The binder covers a largely nonpolar patch on the twitching motility protein PilT from Clostridia. One face of a helix, rich in alanine and glycine, forms much of this surface, bordered by a strand, a short helical turn and the loop that follows it.

Target sequence: MIQAIVGRKGSGKTKRLLDMANEALKVEHGHIVFVDDDKRYMYDLRHEIRFVDASEYMPKEHRSPDALVALLGGMLAADYDITLICVDAFHRLANADWENMASLFERLDALGSTHNCTFLLSISADSSELPDFILQYAV

Starting binder sequence: QPSERLRERLRELAAELGDESTAFVVSFLFQFDASEEAIRILASGFGMTDEQIERLIERVREVLQ

The two are predicted to dock like this:
């Protein structure tokens, strides 16, 4: 399952994502992973949540939808107890145009179904740039 | 978490193979107890060929002995 927090830069998406990750510890029976490209938010997470700095695996010049799917799929293959992966800066990590973003969401939806894992994504977009397919995932 | 000796051997492996994709896979091994399945998924998505992946798996097996 995919859930998306969508909004403009500065609209509080990262804070909302952090809050949702920390609250999920009360109900999730598995491990929670929080993926970001900025270590500044690491200390806002409960210690039970694993923080993953994506820049250690995907430096800016090597970011792609394929690399992002590989990182997330590799984590799920390495830890079968992961039930929630939160991804901040999703558009920046995917390094994809909006046309390729739809395919990426389909790939993540399939990956999540295979591993019984929810992806909770933060997506920065102006309303004029937001493609319609994203609305079905918006929370 | 891998021991410091294991981490050093994995760094040597990354240097020997000289490939950026290998370095990213090795960095993943520092944070996760990665199975061969996880390594194959990472390596494939990072653009490694099947031949490169099989060589990497062989070397990782040697390092983890």

The binder is a 65-residue minibinder that lays its second and third helices across target R50 and V52 on the strand, Y57 in the turn, P59 in the loop, and the helix from D66 to A78. All the structures and outcomes here are predictions from models, with no experiment behind them. Each trial is compared with the reference, the best design so far.

## Trial 1: F32→L

Binder F32, on helix 2, rests against target R50, V52, M75 and A78. With F32→L, predicted binding is much weaker, and the starting design remains the reference. The variant cannot be placed on the target with confidence. Leucine is still hydrophobic, so the likely problem is size and shape: it may not bridge the target's strand and helix as the flat ring does.

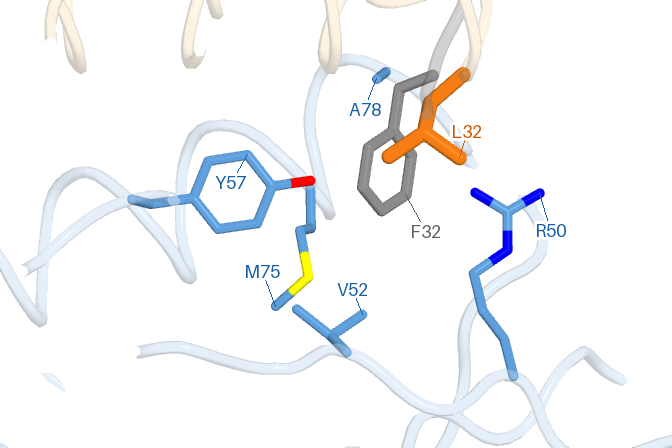
F32→L, laid onto the earlier design's pose near target R50, V52, Y57, M75 and A78, with the old side chain gray, the new one orange and target residues blue. In every panel, a dashed line is a polar contact in that particular model; the text goes by what most predictions agree on, which may be fewer bonds.

## Trial 2: S35→G

S35 lies in the binder's loop between helices 2 and 3 and only grazes target A77. S35→G strengthens predicted binding and becomes the reference. The glycine makes no lasting target contact, and binder F32 loses its contact with target A78, so the contacts do not explain the gain. Glycine may simply suit the backbone of this turn.

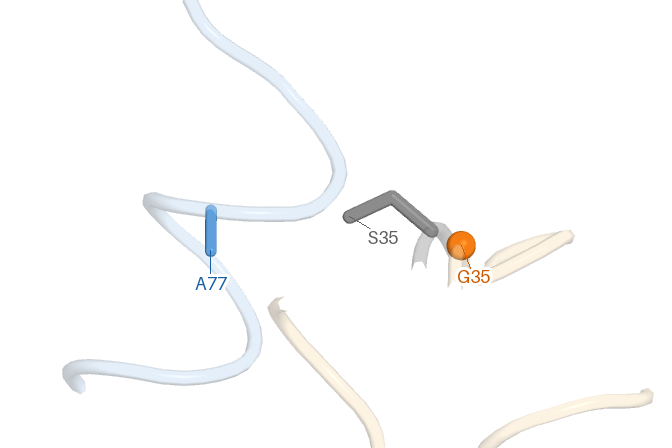
S35→G beside target A77.

## Trial 3: F28→D and G45→V

On binder helix 2, F28 nestles among target Y57, L71, G74 and M75, while G45 on helix 3 just brushes target D66, A67 and A70. Together, F28→D and G45→V make predicted binding far weaker and are dropped. No reliable pose emerges. Burying a carboxylate in a nonpolar hollow should be costly, but valine could also crowd the target helix, and the trial does not separate the two.

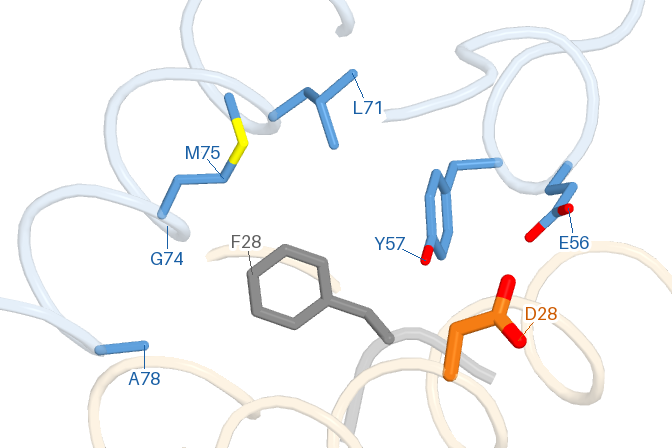
F28→D, laid onto the earlier design's pose among target E56, Y57, L71, G74, M75 and A78.

## Trial 4: F24→E

F24→E replaces a ring on binder helix 2 that lies against target Y57, P59 and H62. Predicted binding falls sharply, so F24 stays. The glutamate still reaches Y57 and P59 and hydrogen-bonds to H62, but binder E20 loses its own bond to H62, and binder I41 leaves target A70. A charged side chain is probably a poor cover for tyrosine and proline rings, particularly with target E56 nearby.

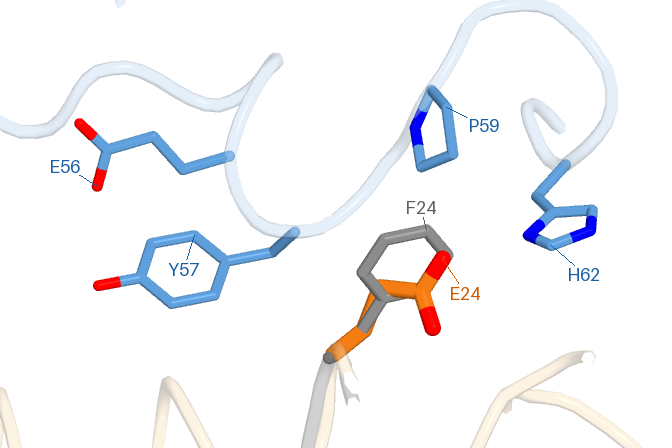
F24→E with target E56, Y57, P59 and H62.

## Trial 5: F30→L and L42→Y

Binder F30, on helix 2, has no persistent target contact, and L42, on helix 3, touches target L71. The pair F30→L and L42→Y gives stronger predicted binding, and both are carried forward.

L30 stays clear of the target. Y42 keeps the L71 contact, lies against target Y57 and hydrogen-bonds to that residue's backbone. Around it, binder F24, I41 and F46 pick up target E56, G74 and P59 respectively, while binder E20 and F24 lose their packing with target H62, as does binder E37 with target A77. The tyrosine is the more likely source of the gain, since it adds a polar anchor to a hydrophobic contact, though a share for L30 cannot be excluded.

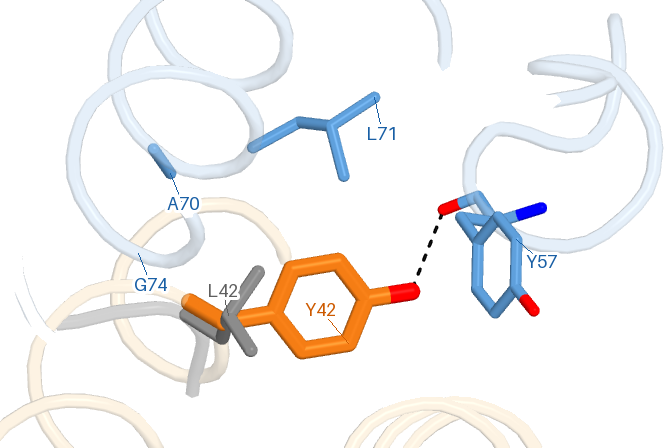
L42→Y among target Y57, A70, L71 and G74.

## Trial 6: F24→W

Binder F24 now covers target E56, Y57 and P59. F24→W leaves predicted binding essentially unchanged and is not adopted. Tryptophan meets the same residues, which suggests that this edge of the site has room for a larger ring but offers it nothing extra.

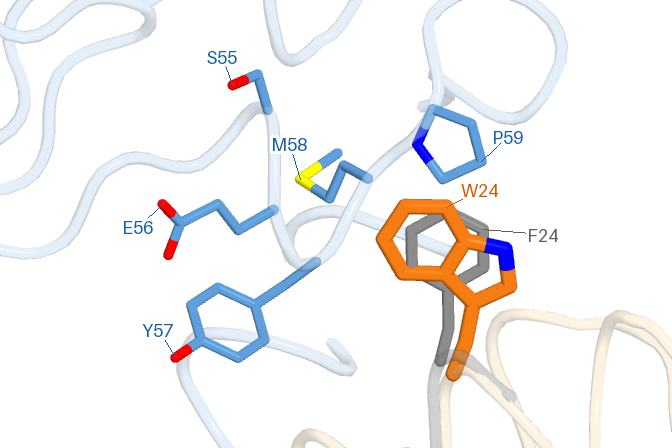
F24→W alongside target S55, E56, Y57, M58 and P59.

## Trial 7: S27→L and S44→V

Binder S27, on helix 2, skims target Y57, and S44, on helix 3, skims target A70. Predicted binding is much weaker with S27→L and S44→V, and both serines are retained. L27 does pack against Y57, and binder Q31 gains a hydrogen bond to it, but V44 makes no stable target contact. Meanwhile binder F24, F32 and I41 lose target E56, Y57 and A70 respectively. The added bulk may disturb the seating of both helices, although neither replacement can be singled out.

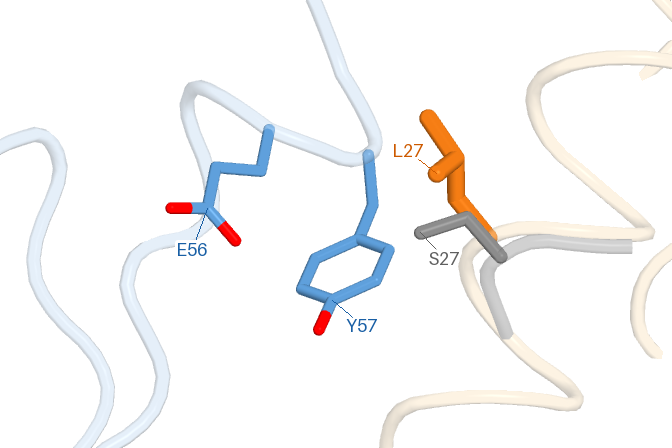
S27→L next to target E56 and Y57.

## Trial 8: F28→Y

F28→Y adds a hydroxyl to the binder ring that sits among target Y57, L71, G74 and M75. The result is weaker predicted binding, and the reference stands. Y28 packs against Y57, L71 and G74 and hydrogen-bonds to the backbone of L71, G74 and M75. Binder A38 gains target G74, but binder F46 loses target P59. The backbone groups of a helix already largely satisfy one another, so the new bonds probably fail to repay the cost of burying a hydroxyl.

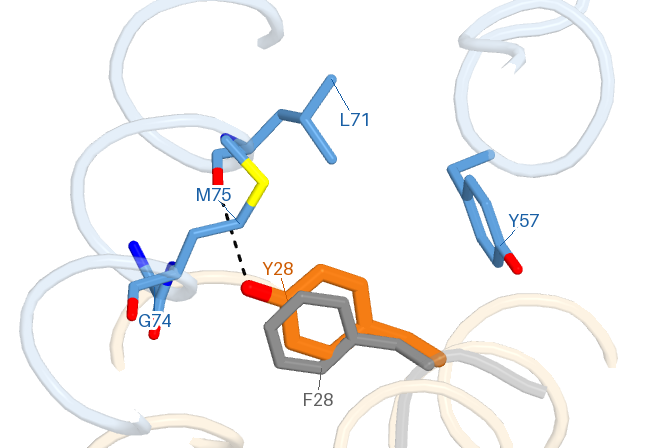
F28→Y with target Y57, L71, G74 and M75.

## Trial 9: E20→D

E20, on binder helix 2, lies close to the like charge of target E61. Shortening it with E20→D makes no appreciable difference to predicted binding, and E20 is kept. The aspartate has no consistent target contact. Any repulsion at this rim position is presumably too small to matter.

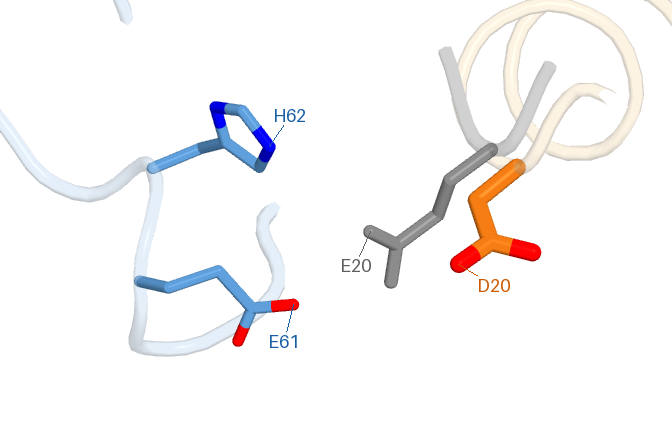
E20→D near target E61 and H62.

## Trial 10: A38→Q

The methyl group of A38, on binder helix 3, meets target A77 and A78. A38→Q weakens predicted binding drastically and is discarded. The model finds no convincing arrangement for the complex. Where two helices meet alanine to alanine, there is probably no room for a long polar side chain.

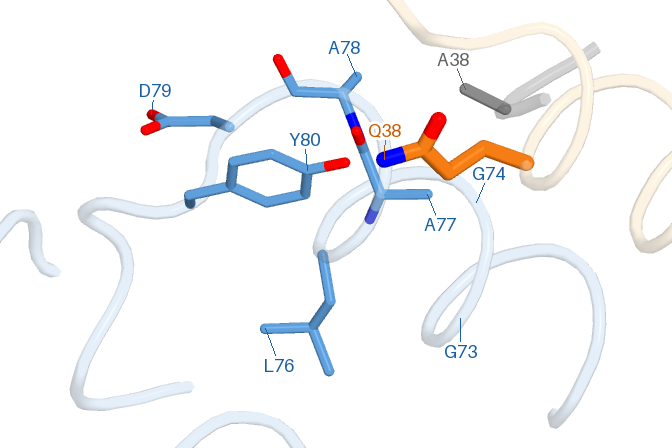
A38→Q, laid onto the earlier design's pose against target G73, G74, L76, A77, A78, D79 and Y80.

## Trial 11: Q31→T and A38→G

Binder Q31, on helix 2, makes a backbone hydrogen bond to target R50 and leans on target Y57, while binder A38 contacts target A77 and A78. With Q31→T and A38→G, predicted binding holds about level, and the reference is unchanged. T31 preserves both interactions and adds a hydrogen bond to Y57, whereas G38 only lightly touches target G74 and A77. Smaller residues appear to be tolerated at both positions, though a gain at one could hide a loss at the other.

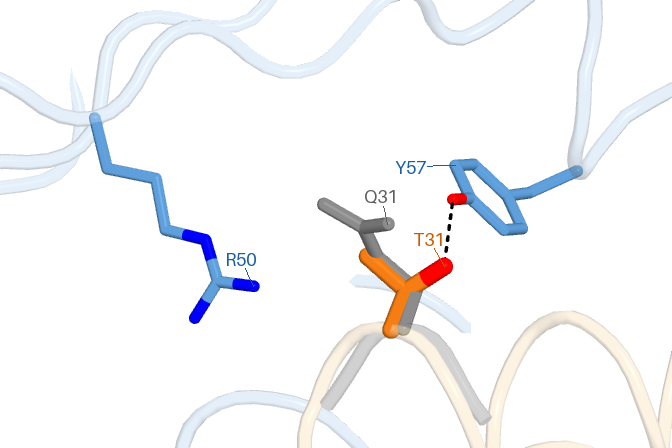
Q31→T with target R50 and Y57.

## Trial 12: Q31→W and A38→S

Q31→W and A38→S alter the same binder positions, the first beside target R50 and Y57, the second facing target A77 and A78. Predicted binding is far weaker, and neither is kept. The pose is too uncertain to assign contacts. Tryptophan may be too bulky for its place, or serine too polar for the alanine surface, or both.

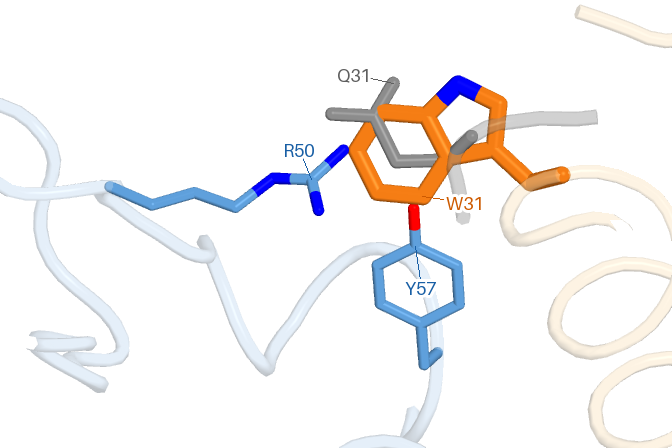
Q31→W with target R50 and Y57.

## Trial 13: L6→Q and F46→L

L6, on binder helix 1, makes no regular contact with the target, and F46, on helix 3, lies against target P59 and H62. L6→Q with F46→L yields stronger predicted binding, making this the new reference. Q6 remains outside the interface, and L46 keeps P59 while giving up H62. Nothing in the contacts accounts for the improvement. Leucine may fit the target loop more easily, or Q6 may act through the binder's own fold.

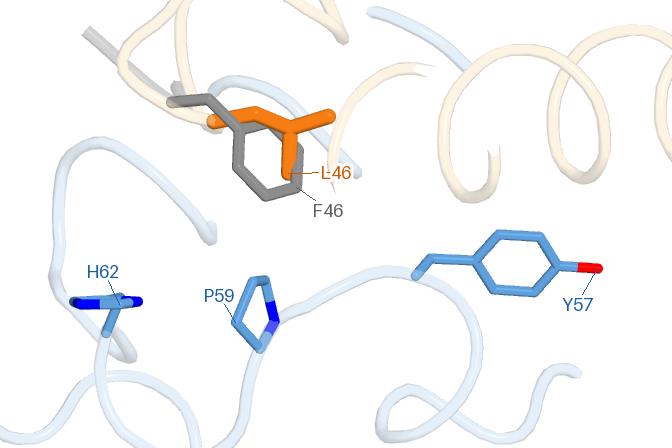
F46→L near target Y57, P59 and H62.

## Trial 14: Y42→F

Binder Y42 packs against target Y57 and L71 and hydrogen-bonds to the Y57 backbone. Removing its hydroxyl with Y42→F weakens predicted binding, so the tyrosine stays. Phenylalanine touches the same residues but cannot form the bond. This clean comparison suggests that the hydroxyl contributes, unlike the one tried at binder position 28, perhaps because the backbone at the end of the target's short turn has a partner to spare.

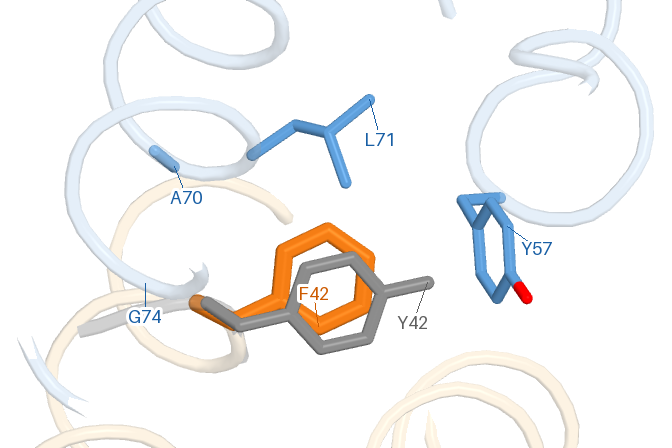
Y42→F among target Y57, A70, L71 and G74.

## Trial 15: S21→L and Y42→F

Here S21→L, at a binder helix 2 position with no lasting target contact, accompanies Y42→F at the tyrosine that engages target Y57 and L71. Predicted binding comes out weaker, and the pair is set aside. L21 reaches target H62, and F42 contacts target Y57, A70 and L71. The extra packing apparently does not make up for the missing hydrogen bond.

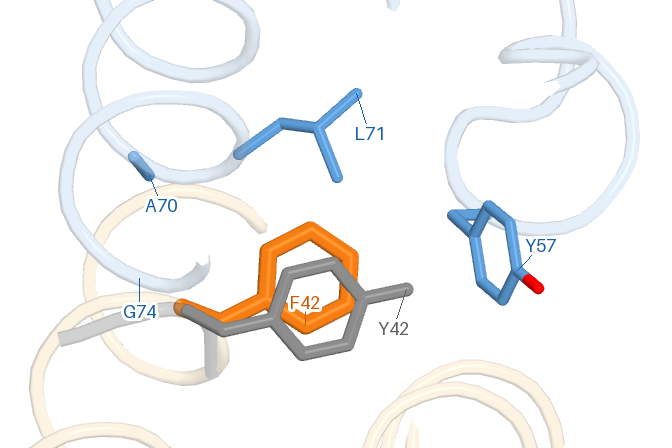
Y42→F, made together with S21→L, with target Y57, A70, L71 and G74.

## Trial 16: F24→I and Y42→F

Binder F24 covers target E56, Y57 and P59, and binder Y42 meets Y57 from the neighboring helix, also touching target L71. Combining F24→I with Y42→F gives about the same predicted binding as the reference, which is retained. I24 contacts Y57 and P59, while F42 keeps Y57 and L71 without the hydrogen bond. Since Y42→F alone is unfavorable, isoleucine seems to compensate, although the contacts do not show how. Position 24 apparently needs hydrophobic bulk more than an aromatic ring.

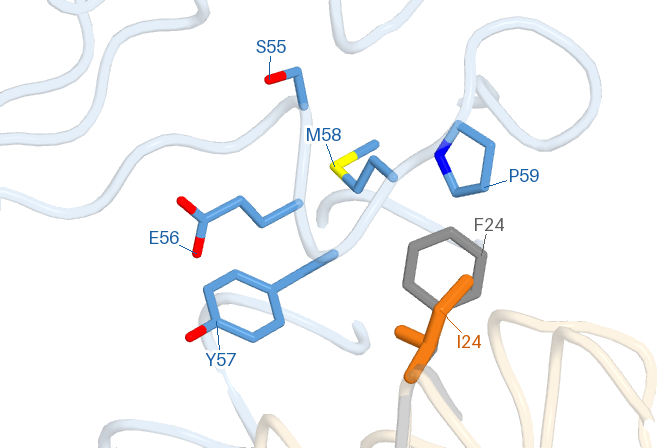
F24→I alongside target S55, E56, Y57, M58 and P59.

## Trial 17: L29→V and Y42→F

L29→V changes a binder helix 2 residue that has no sustained target contact, and Y42→F again alters the partner of target Y57 and L71. The prediction is for weaker binding, and the reference holds. V29 stays off the target, and F42 packs against Y57 and L71 with no hydrogen bond. Binder S27 gains contact with Y57 as binder F32 loses it. The missing hydroxyl is probably enough to explain the result.

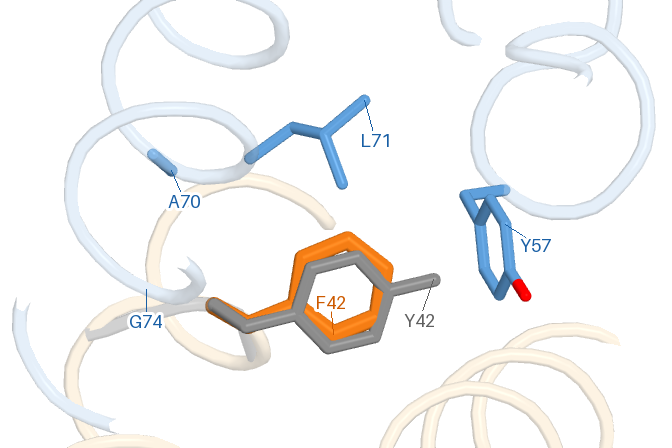
Y42→F, made together with L29→V, with target Y57, A70, L71 and G74.

## The best design and what the target favors

The best design is the one from trial 13, carrying L6→Q, F30→L, S35→G, L42→Y and F46→L. Its interface is confidently modelled, and its predicted binding is much stronger than that of the starting design.

Final binder sequence: QPSERQRERLRELAAELGDESTAFVVSFLLQFDAGEEAIRIYASGLGMTDEQIERLIERVREVLQ

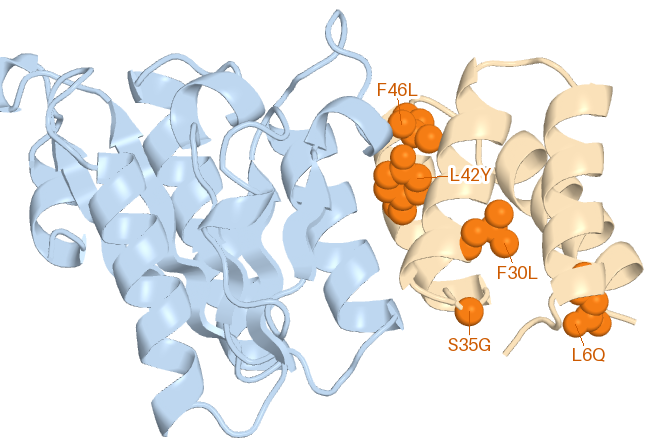
The whole final complex, with the target pale blue, the binder pale orange and side chains that differ from the start shown as orange spheres.

The predictions favor a hydrophobic face built around target Y57, which binder positions 24, 28, 31, 32 and 42 all touch. Phenylalanine is preferred at 28, against target L71, G74 and M75, and at 32, across target R50, V52 and M75. Tyrosine is favored at 42, where it can hydrogen-bond to the Y57 backbone. Position 24 accepts a range of large hydrophobic side chains over target Y57 and P59, and leucine at 46 is enough to cover the proline.

Along the target helix, the models favor a close fit: a very small residue at binder position 38, facing A77 and A78, with binder I41 lying over A70, G73 and G74. In the binder's loop, they prefer glycine to serine at 35. They disfavor an acid at 24, a buried hydroxyl at 28, shrinking 32 to leucine and a long side chain at 38. Aspartate at 28, tryptophan at 31, serine at 38 and added bulk at 27, 44 or 45 are also suspect, though each was tried only in a pair.